The target is a toxin protein from Thermococcus, and the sequence shown may be only one domain of it. The binder is a nanobody, a single antibody domain that usually grips its target with three variable loops, CDR1 to CDR3, carried on a conserved framework. Both chains are numbered sequentially from their first residue, so the numbers do not follow an antibody numbering scheme.

Target sequence: MNPYQLMKLIHSKNVEFIETVHFQNRLAGRDIPHDWIRRVFTNPQGIVGIIQQDEIGEKFLLYYSLDGDKDLVIVVKARQFKSKVRLTLITAYLQEKRRRMREDGK

Starting binder sequence: QVQLVESGGGSVQPGGSLRLSCVVSGYTYGITNVGWFRQVPGKGLEWVSGITLSSGSTYYADSVKGRFTISQDNAKNTVYLQMNSLKPEDTAMYYCAAAKEYRRTGITEFYWGKGTQVTVSS

The two are predicted to dock like this:
Amino acid sequence: MNPYQLMKLIHSKNVEFIETVHFQNRLAGRDIPHDWIRRVFTNPQGIVGIIQQDEIGEKFLLYYSLDGDKDLVIVVKARQFKSKVRLTLITAYLQEKRRRMREDGK
Amino acid sequence: QVQLVESGGGSVQPGGSLRLSCVVSGYTYGITNVGWFRQVPGKGLEWVSGITLSSGSTYYADSVKGRFTISQDNAKNTVYLQMNSLKPEDTAMYYCAAAKEYRRTGITEFYWGKGTQVTVSS
Repeated sequence: MNPYQLMKLIHSKNVEFIETVHFQNRLAGRDIPHDWIRRVFTNPQGIVGIIQQDEIGEKFLLYYSLDGDKDLVIVVKARQFKSKVRLTLITAYLQEKRRRMREDGK
Repeated sequence: QVQLVESGGGSVQPGGSLRLSCVVSGYTYGITNVGWFRQVPGKGLEWVSGITLSSGSTYYADSVKGRFTISQDNAKNTVYLQMNSLKPEDTAMYYCAAAKEYRRTGITEFYWGKGTQVTVSS
């Protein structure tokens, strides 16, 4: 699965997301409101970029644009299941938008 | 920067047809896929159709298969959505979107147009 196919499934409401205890602990340790996670999947237009981290297309970084100067970056493991995708949320962190933009324009 | 401009929306009766256009301009190197999404107010976006520019392969949501046809005109940097046999449930704001791959970072970025309204009512 590639980034475009993943975006298609997310926008088609053909996604189930799974939060692990590890993911929940990561959010708490980084002061990331759980409500922001829900917004990614209810308002996926805020996903501005995706990195495929593996050759087989099972691990991705989702870049969600927040207000101000930060992105919410979510690490997911994807498993396609018939016409749906199951996204296991591995971890999340904040990253300055400038890092995403600076790769071409610093 | 990539810019997408949709056109061709309007009002039609059930069973009617419309053709949407998406003109893609700006720095278009690295665009791999162009597609159409739609949104009814108060609901999330729904993917409708897409095309892989290099292969010409086309894809459709089950709700539009057999009624909608996506195509490309590379000379005009334009993607079309021919919509036939329109139903009231096809009423939505239609957005064109492009996926652009950046080799340096490995990121795929998504660019969106501002949308064109399609209204199907008696």

Nobody has measured binding here: the structures and the verdicts on each mutant are all computed, and whether any of these designs really binds is unknown.

In the starting model, the binder's CDR3 ran beside a target strand. The backbones of binder T108 and F110 hydrogen-bonded to the backbones of target I50 and V48. The F110 side chain sat among target P3, Y4, M7, G49 and I50, a largely nonpolar patch. Nearby, binder I107 touched target G49, I51, Y63 and R100, while binder E109 formed a salt bridge with target R100. On the other side, binder N33 in CDR1 and the framework residues F37, L45, W47 and W112 met a target helix around Y4, K8 and H11.

Each mutant below was compared with the parent sequence, meaning the best design up to that point. Only a mutant predicted to be better replaced it.

## Mutant 1: G106N and F110L

These two CDR3 mutations were together predicted to be strongly damaging, so the parent sequence stayed as it was. In the parent, G106 only grazed target I50, I51 and Q52, whereas F110 filled the patch formed by target P3, Y4, M7, G49 and I50. With both changes, the model could no longer place the binder reliably, which leaves no new contacts to compare. Leucine is nonpolar but lacks phenylalanine's aromatic ring, and that may have mattered. The pair was not separated, however, so asparagine at 106 could equally be at fault.

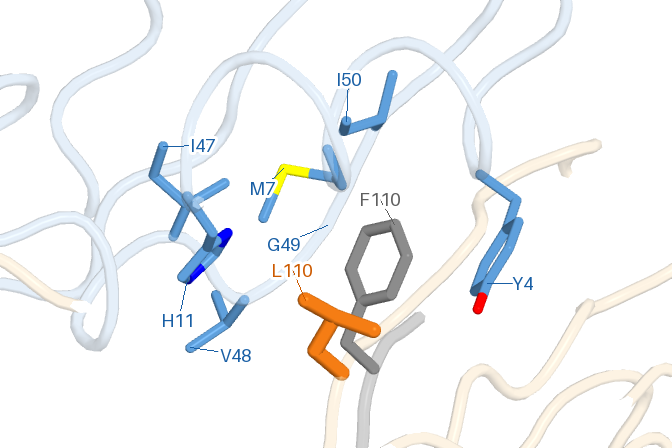
Close-up of the F110L mutation near target Y4, M7, V48 and I50, with the old side chain in gray, the new one in orange and the target's residues in blue. In every panel, a dashed line is a polar contact in that particular model; the text counts only contacts that most of the models share.

## Mutant 2: G106K and I107L

Two neighboring CDR3 positions changed here, and the pair was predicted to be advantageous; K106 and L107 entered the parent sequence. The contacts do not say why. K106 grazed the same target residues as the glycine had, I50, I51 and Q52, and L107 touched the same four as isoleucine, G49, I51, Y63 and R100. Isoleucine and leucine are similar in size and both nonpolar, so the contact at 107 was kept in kind as well as in place. Neither mutation can be given the credit alone.

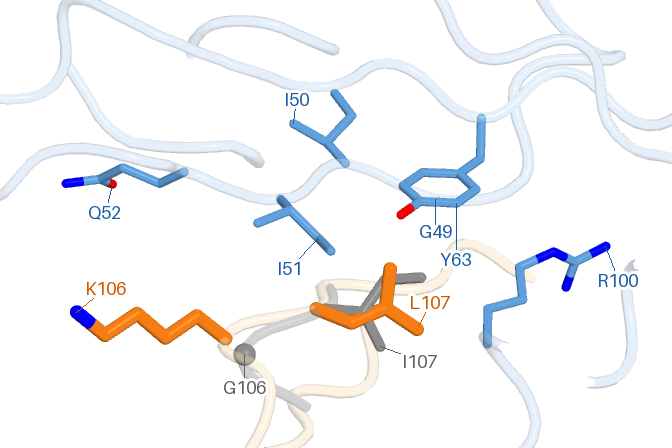
Close-up of the I107L and G106K mutations near target G49, I51, Q52, Y63 and R100.

## Mutant 3: G50E and L107K

One mutation fell in CDR2 and one in CDR3, and the combination was predicted to be strongly damaging. The parent sequence was kept. Before the change, G50 lightly touched target Y4, and L107 lay against target G49, I51, Y63 and R100. Afterwards no dependable placement remained. A likely contributor is charge: K107 would bring a positive group close to target R100, which is also positive. E50 added a second charge elsewhere, so the blame cannot be assigned to one position.

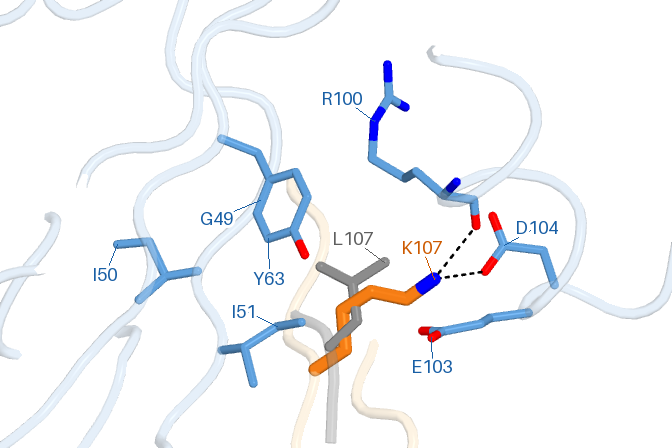
Close-up of the L107K mutation near target G49, I51, Y63 and R100.

## Mutant 4: G50V and E109D

This pair, again one in CDR2 and one in CDR3, was predicted to be strongly damaging and was not carried forward. In the parent, G50 made slight contact with target Y4, and E109 paired its negative charge with the positive charge of target R100. Aspartate keeps that charge on a shorter side chain, so it may have reached R100 less well. Valine at 50 also put bulk where glycine had none. The model lost its confident placement, and the two effects remain entangled.

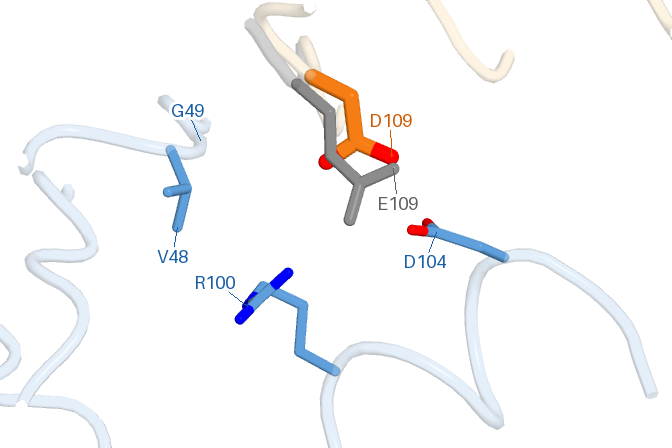
Close-up of the E109D mutation near target V48, G49, R100 and D104.

## Mutant 5: Y29F

This single CDR1 mutation was predicted to be tolerated, with no real change in either direction, so the parent sequence did not move. Y29 had no steady contact with the target, and neither did F29. Phenylalanine is tyrosine without its hydroxyl group. Losing that group probably cost little because nothing on the target depended on it.

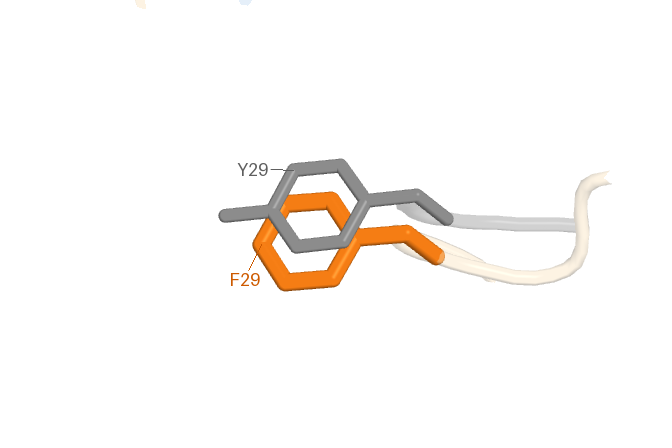
Close-up of the Y29F mutation, where no target residue is close enough to be drawn.

## Mutant 6: T108D and F110Y

Both mutations lay on the CDR3 stretch that runs beside the target strand, and together they were predicted to be strongly damaging. The parent sequence was retained. T108 had rested against target P3 while its backbone bonded to that of I50; F110 occupied the patch around target Y4, M7 and I50. Each replacement added polarity, a negative charge at 108 and a hydroxyl at 110, which probably suited these nonpolar neighbors poorly. With no reliable placement to inspect, the share of each mutation is unknown.

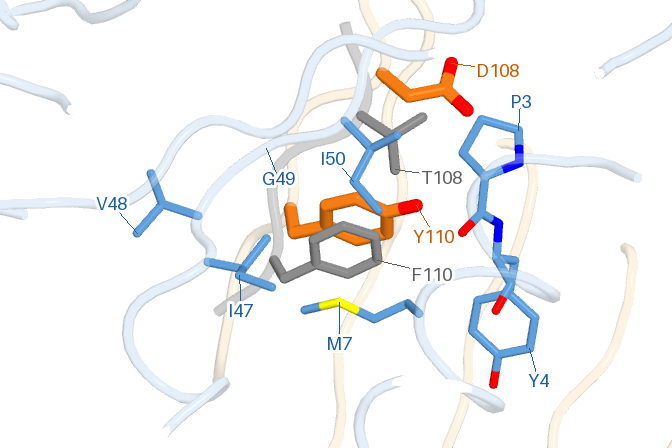
Close-up of the F110Y and T108D mutations near target P3, Y4, M7, V48 and I50.

## Mutant 7: L107F

Exchanging leucine for phenylalanine at 107 was predicted to be tolerated, about level with the parent sequence, which therefore kept L107. The larger ring held the contacts with target G49, I51, Y63 and R100 and added M101 and R102. Other binder residues gained too: Y102 met target R102, the T105 side chain hydrogen-bonded to the backbone of target M101, and K106 formed a salt bridge with target E55. Yet the prediction did not improve. A longer list of contacts is not, by itself, a better interface.

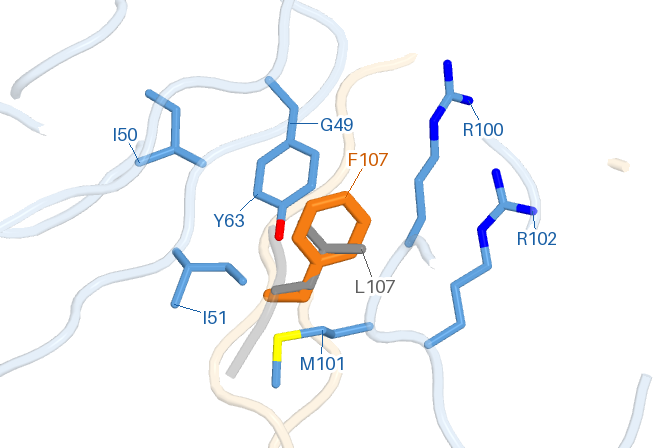
Close-up of the L107F mutation near target G49, I51, Y63, R100, M101 and R102.

## Mutant 8: L107A

The same position was cut down to alanine, and this was predicted to be advantageous, so A107 joined the parent sequence. Locally the contact shrank, from target G49, I51, Y63 and R100 to just I51 and M101. The gains appeared in the binder's framework. The Q39 side chain hydrogen-bonded to the backbone of target T42, and both Q39 and L45 now met target P44. L45 lost target Q45, and W112 lost H11. The smaller side chain may have let the binder settle differently, trading contact at 107 for contact at the framework.

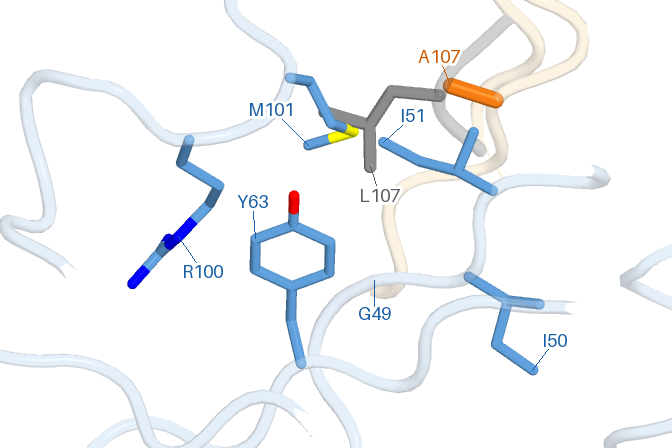
Close-up of the L107A mutation near target G49, I51, Y63, R100 and M101.

## Mutant 9: A99F, R104S and F110V

Three CDR3 mutations were made at once, and the set was predicted to be advantageous; all three were carried forward. A99 had touched only target Y4, while F99 reached both Y4 and M7. At 110 the side chain withdrew from Y4, M7, G49 and I50 and kept only V48, although the backbone bond to V48 survived. S104 merely grazed target K106, where R104 had been near target E103 and D104. Binder A107 also lost I51. The new aromatic ring at 99 may have made up for the smaller side chain at 110, but the three mutations were not tested apart.

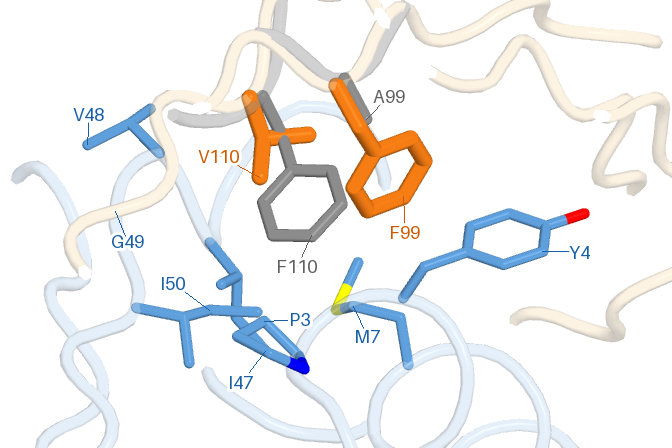
Close-up of the F110V and A99F mutations near target P3, Y4, M7, V48 and I50.

## Mutant 10: V110A

Trimming valine to alanine was predicted to be strongly damaging, and V110 stayed in the parent sequence. As the only mutation, it carries the whole effect. V110 had pressed its side chain against target V48 while its backbone bonded to the same residue. Alanine is nonpolar too, but probably too small to fill that contact. The binder could no longer be placed with confidence.

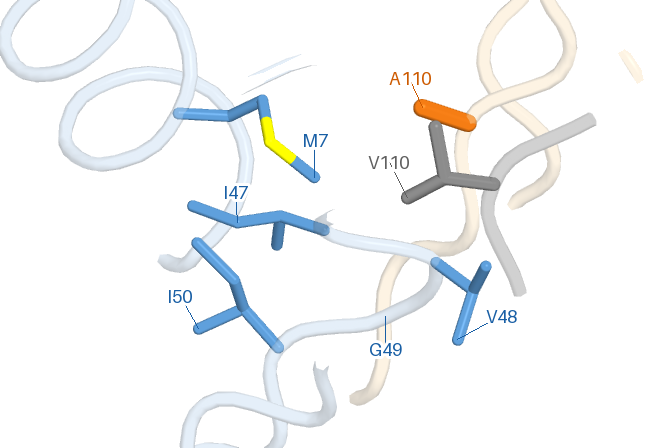
Close-up of the V110A mutation near target M7, V48, G49 and I50.

## Mutant 11: E109D

Tested alone this time, aspartate at 109 was predicted to be damaging, though less severely than many failures above, and E109 was kept. In this parent, E109 touched target M101 instead of pairing with R100. D109 formed a salt bridge with target R102, and other contacts appeared: Y27 with target D104, W47 hydrogen-bonded to target Y4, and Y102 with target R102. Judged by contacts alone, the mutant should have looked better. The contacts therefore do not explain the loss.

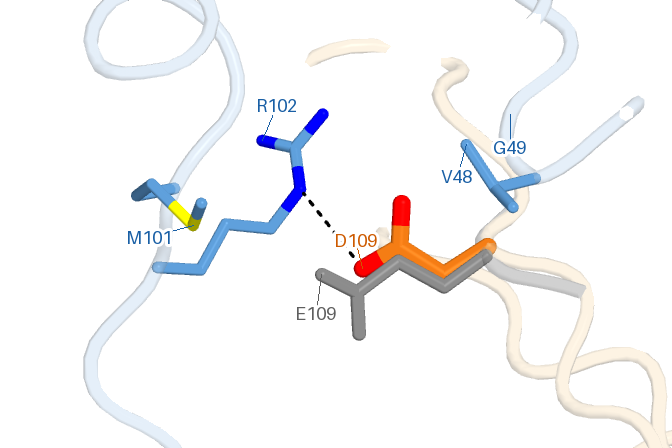
Close-up of the E109D mutation near target V48, G49, M101 and R102.

## Mutant 12: F99I

Replacing phenylalanine with isoleucine at 99 was predicted to be strongly damaging, and the parent sequence kept F99. That residue had sat against target Y4 and M7. Isoleucine is also nonpolar, so greasiness alone was apparently not enough; the flat aromatic ring probably suits the tyrosine and methionine better. Since nothing else changed, the result belongs to this position, at least with V110 beside it. No reliable placement survived.

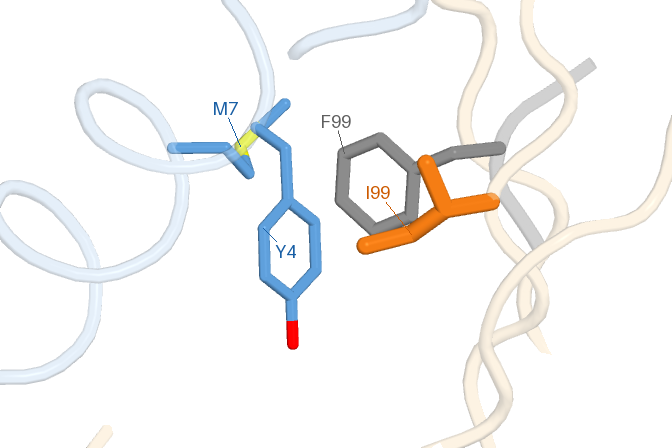
Close-up of the F99I mutation near target Y4 and M7.

## Mutant 13: K106G and V110F

Both mutations restored residues from the starting design, and together they were predicted to be strongly damaging. The parent sequence was unchanged. K106 had been forming a salt bridge with target E55 as well as a backbone-to-backbone bond with Q52, and glycine has no side chain to hold that charge pair. F110, for its part, now had to share the area near target M7 with F99, and two large rings may have been too many. The test does not show which mutation did the harm.

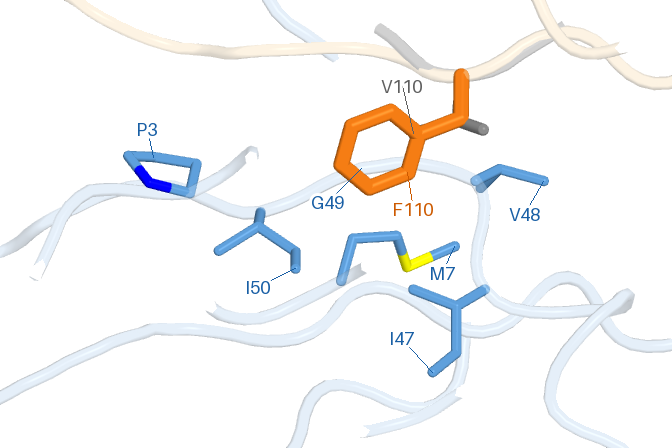
Close-up of the V110F mutation near target P3, M7, V48, G49 and I50.

## Mutant 14: S104N and A107L

This CDR3 pair was predicted to be advantageous, and N104 and L107 became part of the parent sequence. N104 had no steady contact with the target, where S104 had only grazed it. L107 reached target G49, I51 and R100, while A107 had touched M101 alone. The renewed nonpolar contact with I51 may have helped, though the two mutations were not separated. Alanine had earlier been favored over leucine here, before 99 and 110 changed, so the best size at 107 seems to depend on its neighbors.

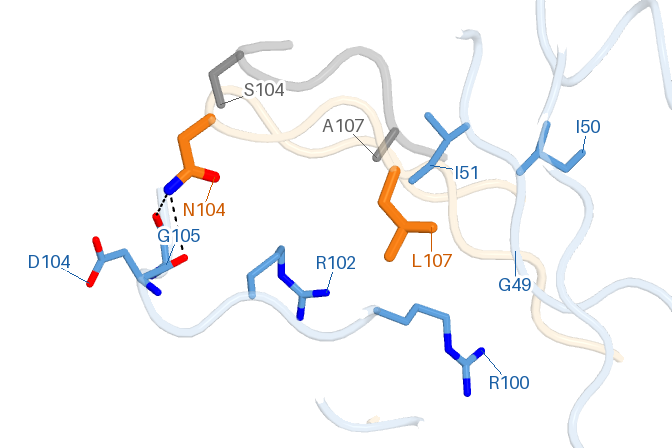
Close-up of the A107L and S104N mutations near target G49, I51, R100, R102 and D104.

## Mutant 15: T108V

Valine in place of threonine was predicted to be tolerated, leaving the parent sequence with T108. V108 still rested against target P3, its backbone still bonded to that of I50, and L107 additionally touched Y63. The two side chains are close in size, and the hydrogen bond belongs to the backbone, which probably explains why so little changed.

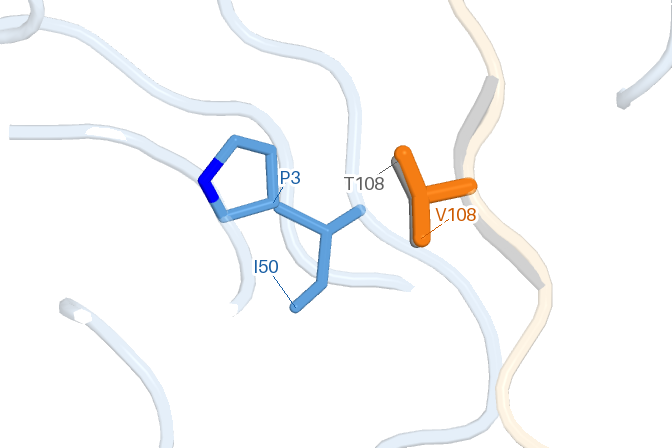
Close-up of the T108V mutation near target P3 and I50.

## Mutant 16: L107F and T108E

Together these adjacent mutations were predicted to be strongly damaging, and neither was kept. The contacts looked healthy: F107 regained target Y63 alongside G49, I51 and R100, and E108 kept both P3 and the backbone bond to I50. The contacts thus give no direct cause. A negative charge set against a nonpolar proline is one plausible cost, and phenylalanine at 107 had been tolerated alone in an earlier parent. Still, the pair was not split in this one.

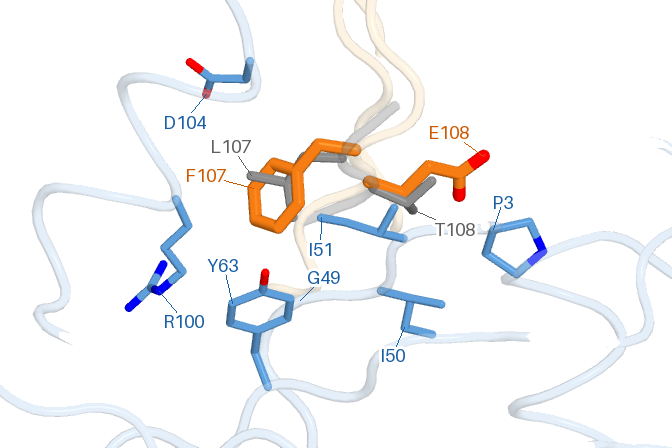
Close-up of the L107F and T108E mutations near target P3, G49, I51, Y63 and R100.

## Mutant 17: Y29F, N33E and V110F

Two CDR1 mutations and one in CDR3 were combined, and the set was predicted to be strongly damaging. The parent sequence held. F29 still met nothing, and E33 still touched target Y4. F110 spread over target M7, V48, G49 and I50, E109 regained its salt bridge with R100, W47 hydrogen-bonded to Y4, and L45 touched Q45. Against that, the Q39 side chain lost its bond to the backbone of target T42, and L45 lost both its backbone bond to H11 and its contact with P44. Losing these framework contacts may have outweighed the gains, but no single mutation can be blamed.

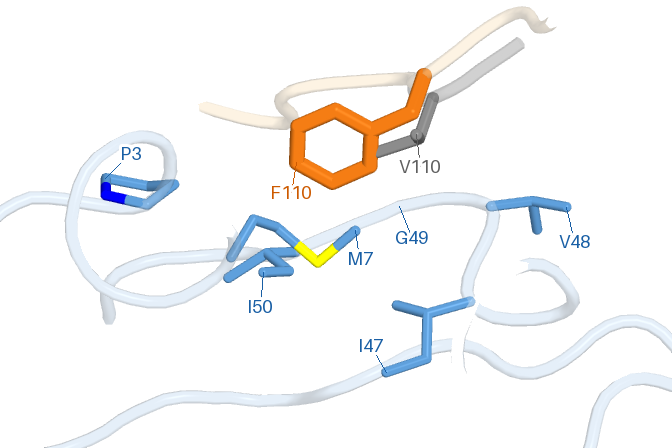
Close-up of the V110F mutation near target P3, M7, V48, G49 and I50.

## Mutant 18: K106S

Serine for lysine at 106 was predicted to be tolerated, roughly equal to the parent sequence, so K106 remained. In this parent the lysine only skimmed target I50, I51, Q52 and Q53. S106 skimmed I50, I51 and Q52, along with E103 and D104. With such light contact on either side of the change, the side chain probably contributed little.

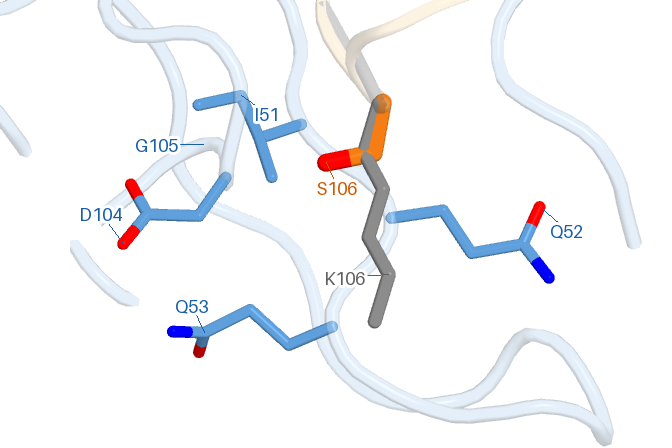
Close-up of the K106S mutation near target I51, Q52, Q53 and D104.

## What this target wants from a binder

The best design overall was the parent sequence established by mutant 14. It differs from the start by A99F, R104N, G106K, I107L and F110V, and was predicted to be far better than the starting design.

Final binder sequence: QVQLVESGGGSVQPGGSLRLSCVVSGYTYGITNVGWFRQVPGKGLEWVSGITLSSGSTYYADSVKGRFTISQDNAKNTVYLQMNSLKPEDTAMYYCAAFKEYRNTKLTEVYWGKGTQVTVSS

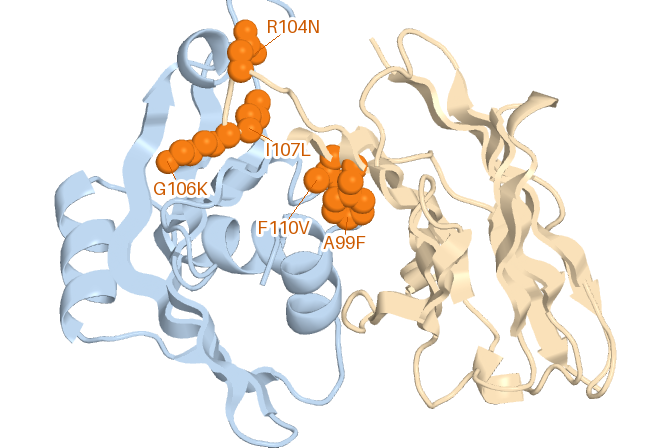
The whole final complex, with the target in pale blue, the binder in pale orange and the side chains that differ from the start shown as orange spheres.

The predictions favor a CDR3 that lies along the target strand, with the backbones of 108 and 110 bonded to I50 and V48. Around that pairing, side chains must fit. At 110, valine was favored beside F99, and alanine was too small. Phenylalanine served in the starting design, but failed in both sets that brought it back beside F99. At 99, an aromatic ring against target Y4 and M7 was favored over isoleucine.

Position 107 calls for a nonpolar side chain, with the best size depending on its surroundings; lysine there failed, though only alongside G50E. At 108, threonine and valine were equivalent, while aspartate and glutamate appeared only in failing pairs, so acids there are best avoided. Glutamate was favored over aspartate at 109, for reasons the contacts leave open. Position 106 accepted lysine or serine. Glycine at 50 is the cautious choice, since both replacements failed, each in company.

The framework matters as well. In the final model, F37, L45 and W47 met target H11, the Q39 side chain bonded to the backbone of T42, L45 and Y95 touched P44, and W112 and G113 engaged the loop around Q45 and I47. The predictions favor protecting these contacts while tuning CDR3, and judging a mutation by its fit, not by how many contacts it adds.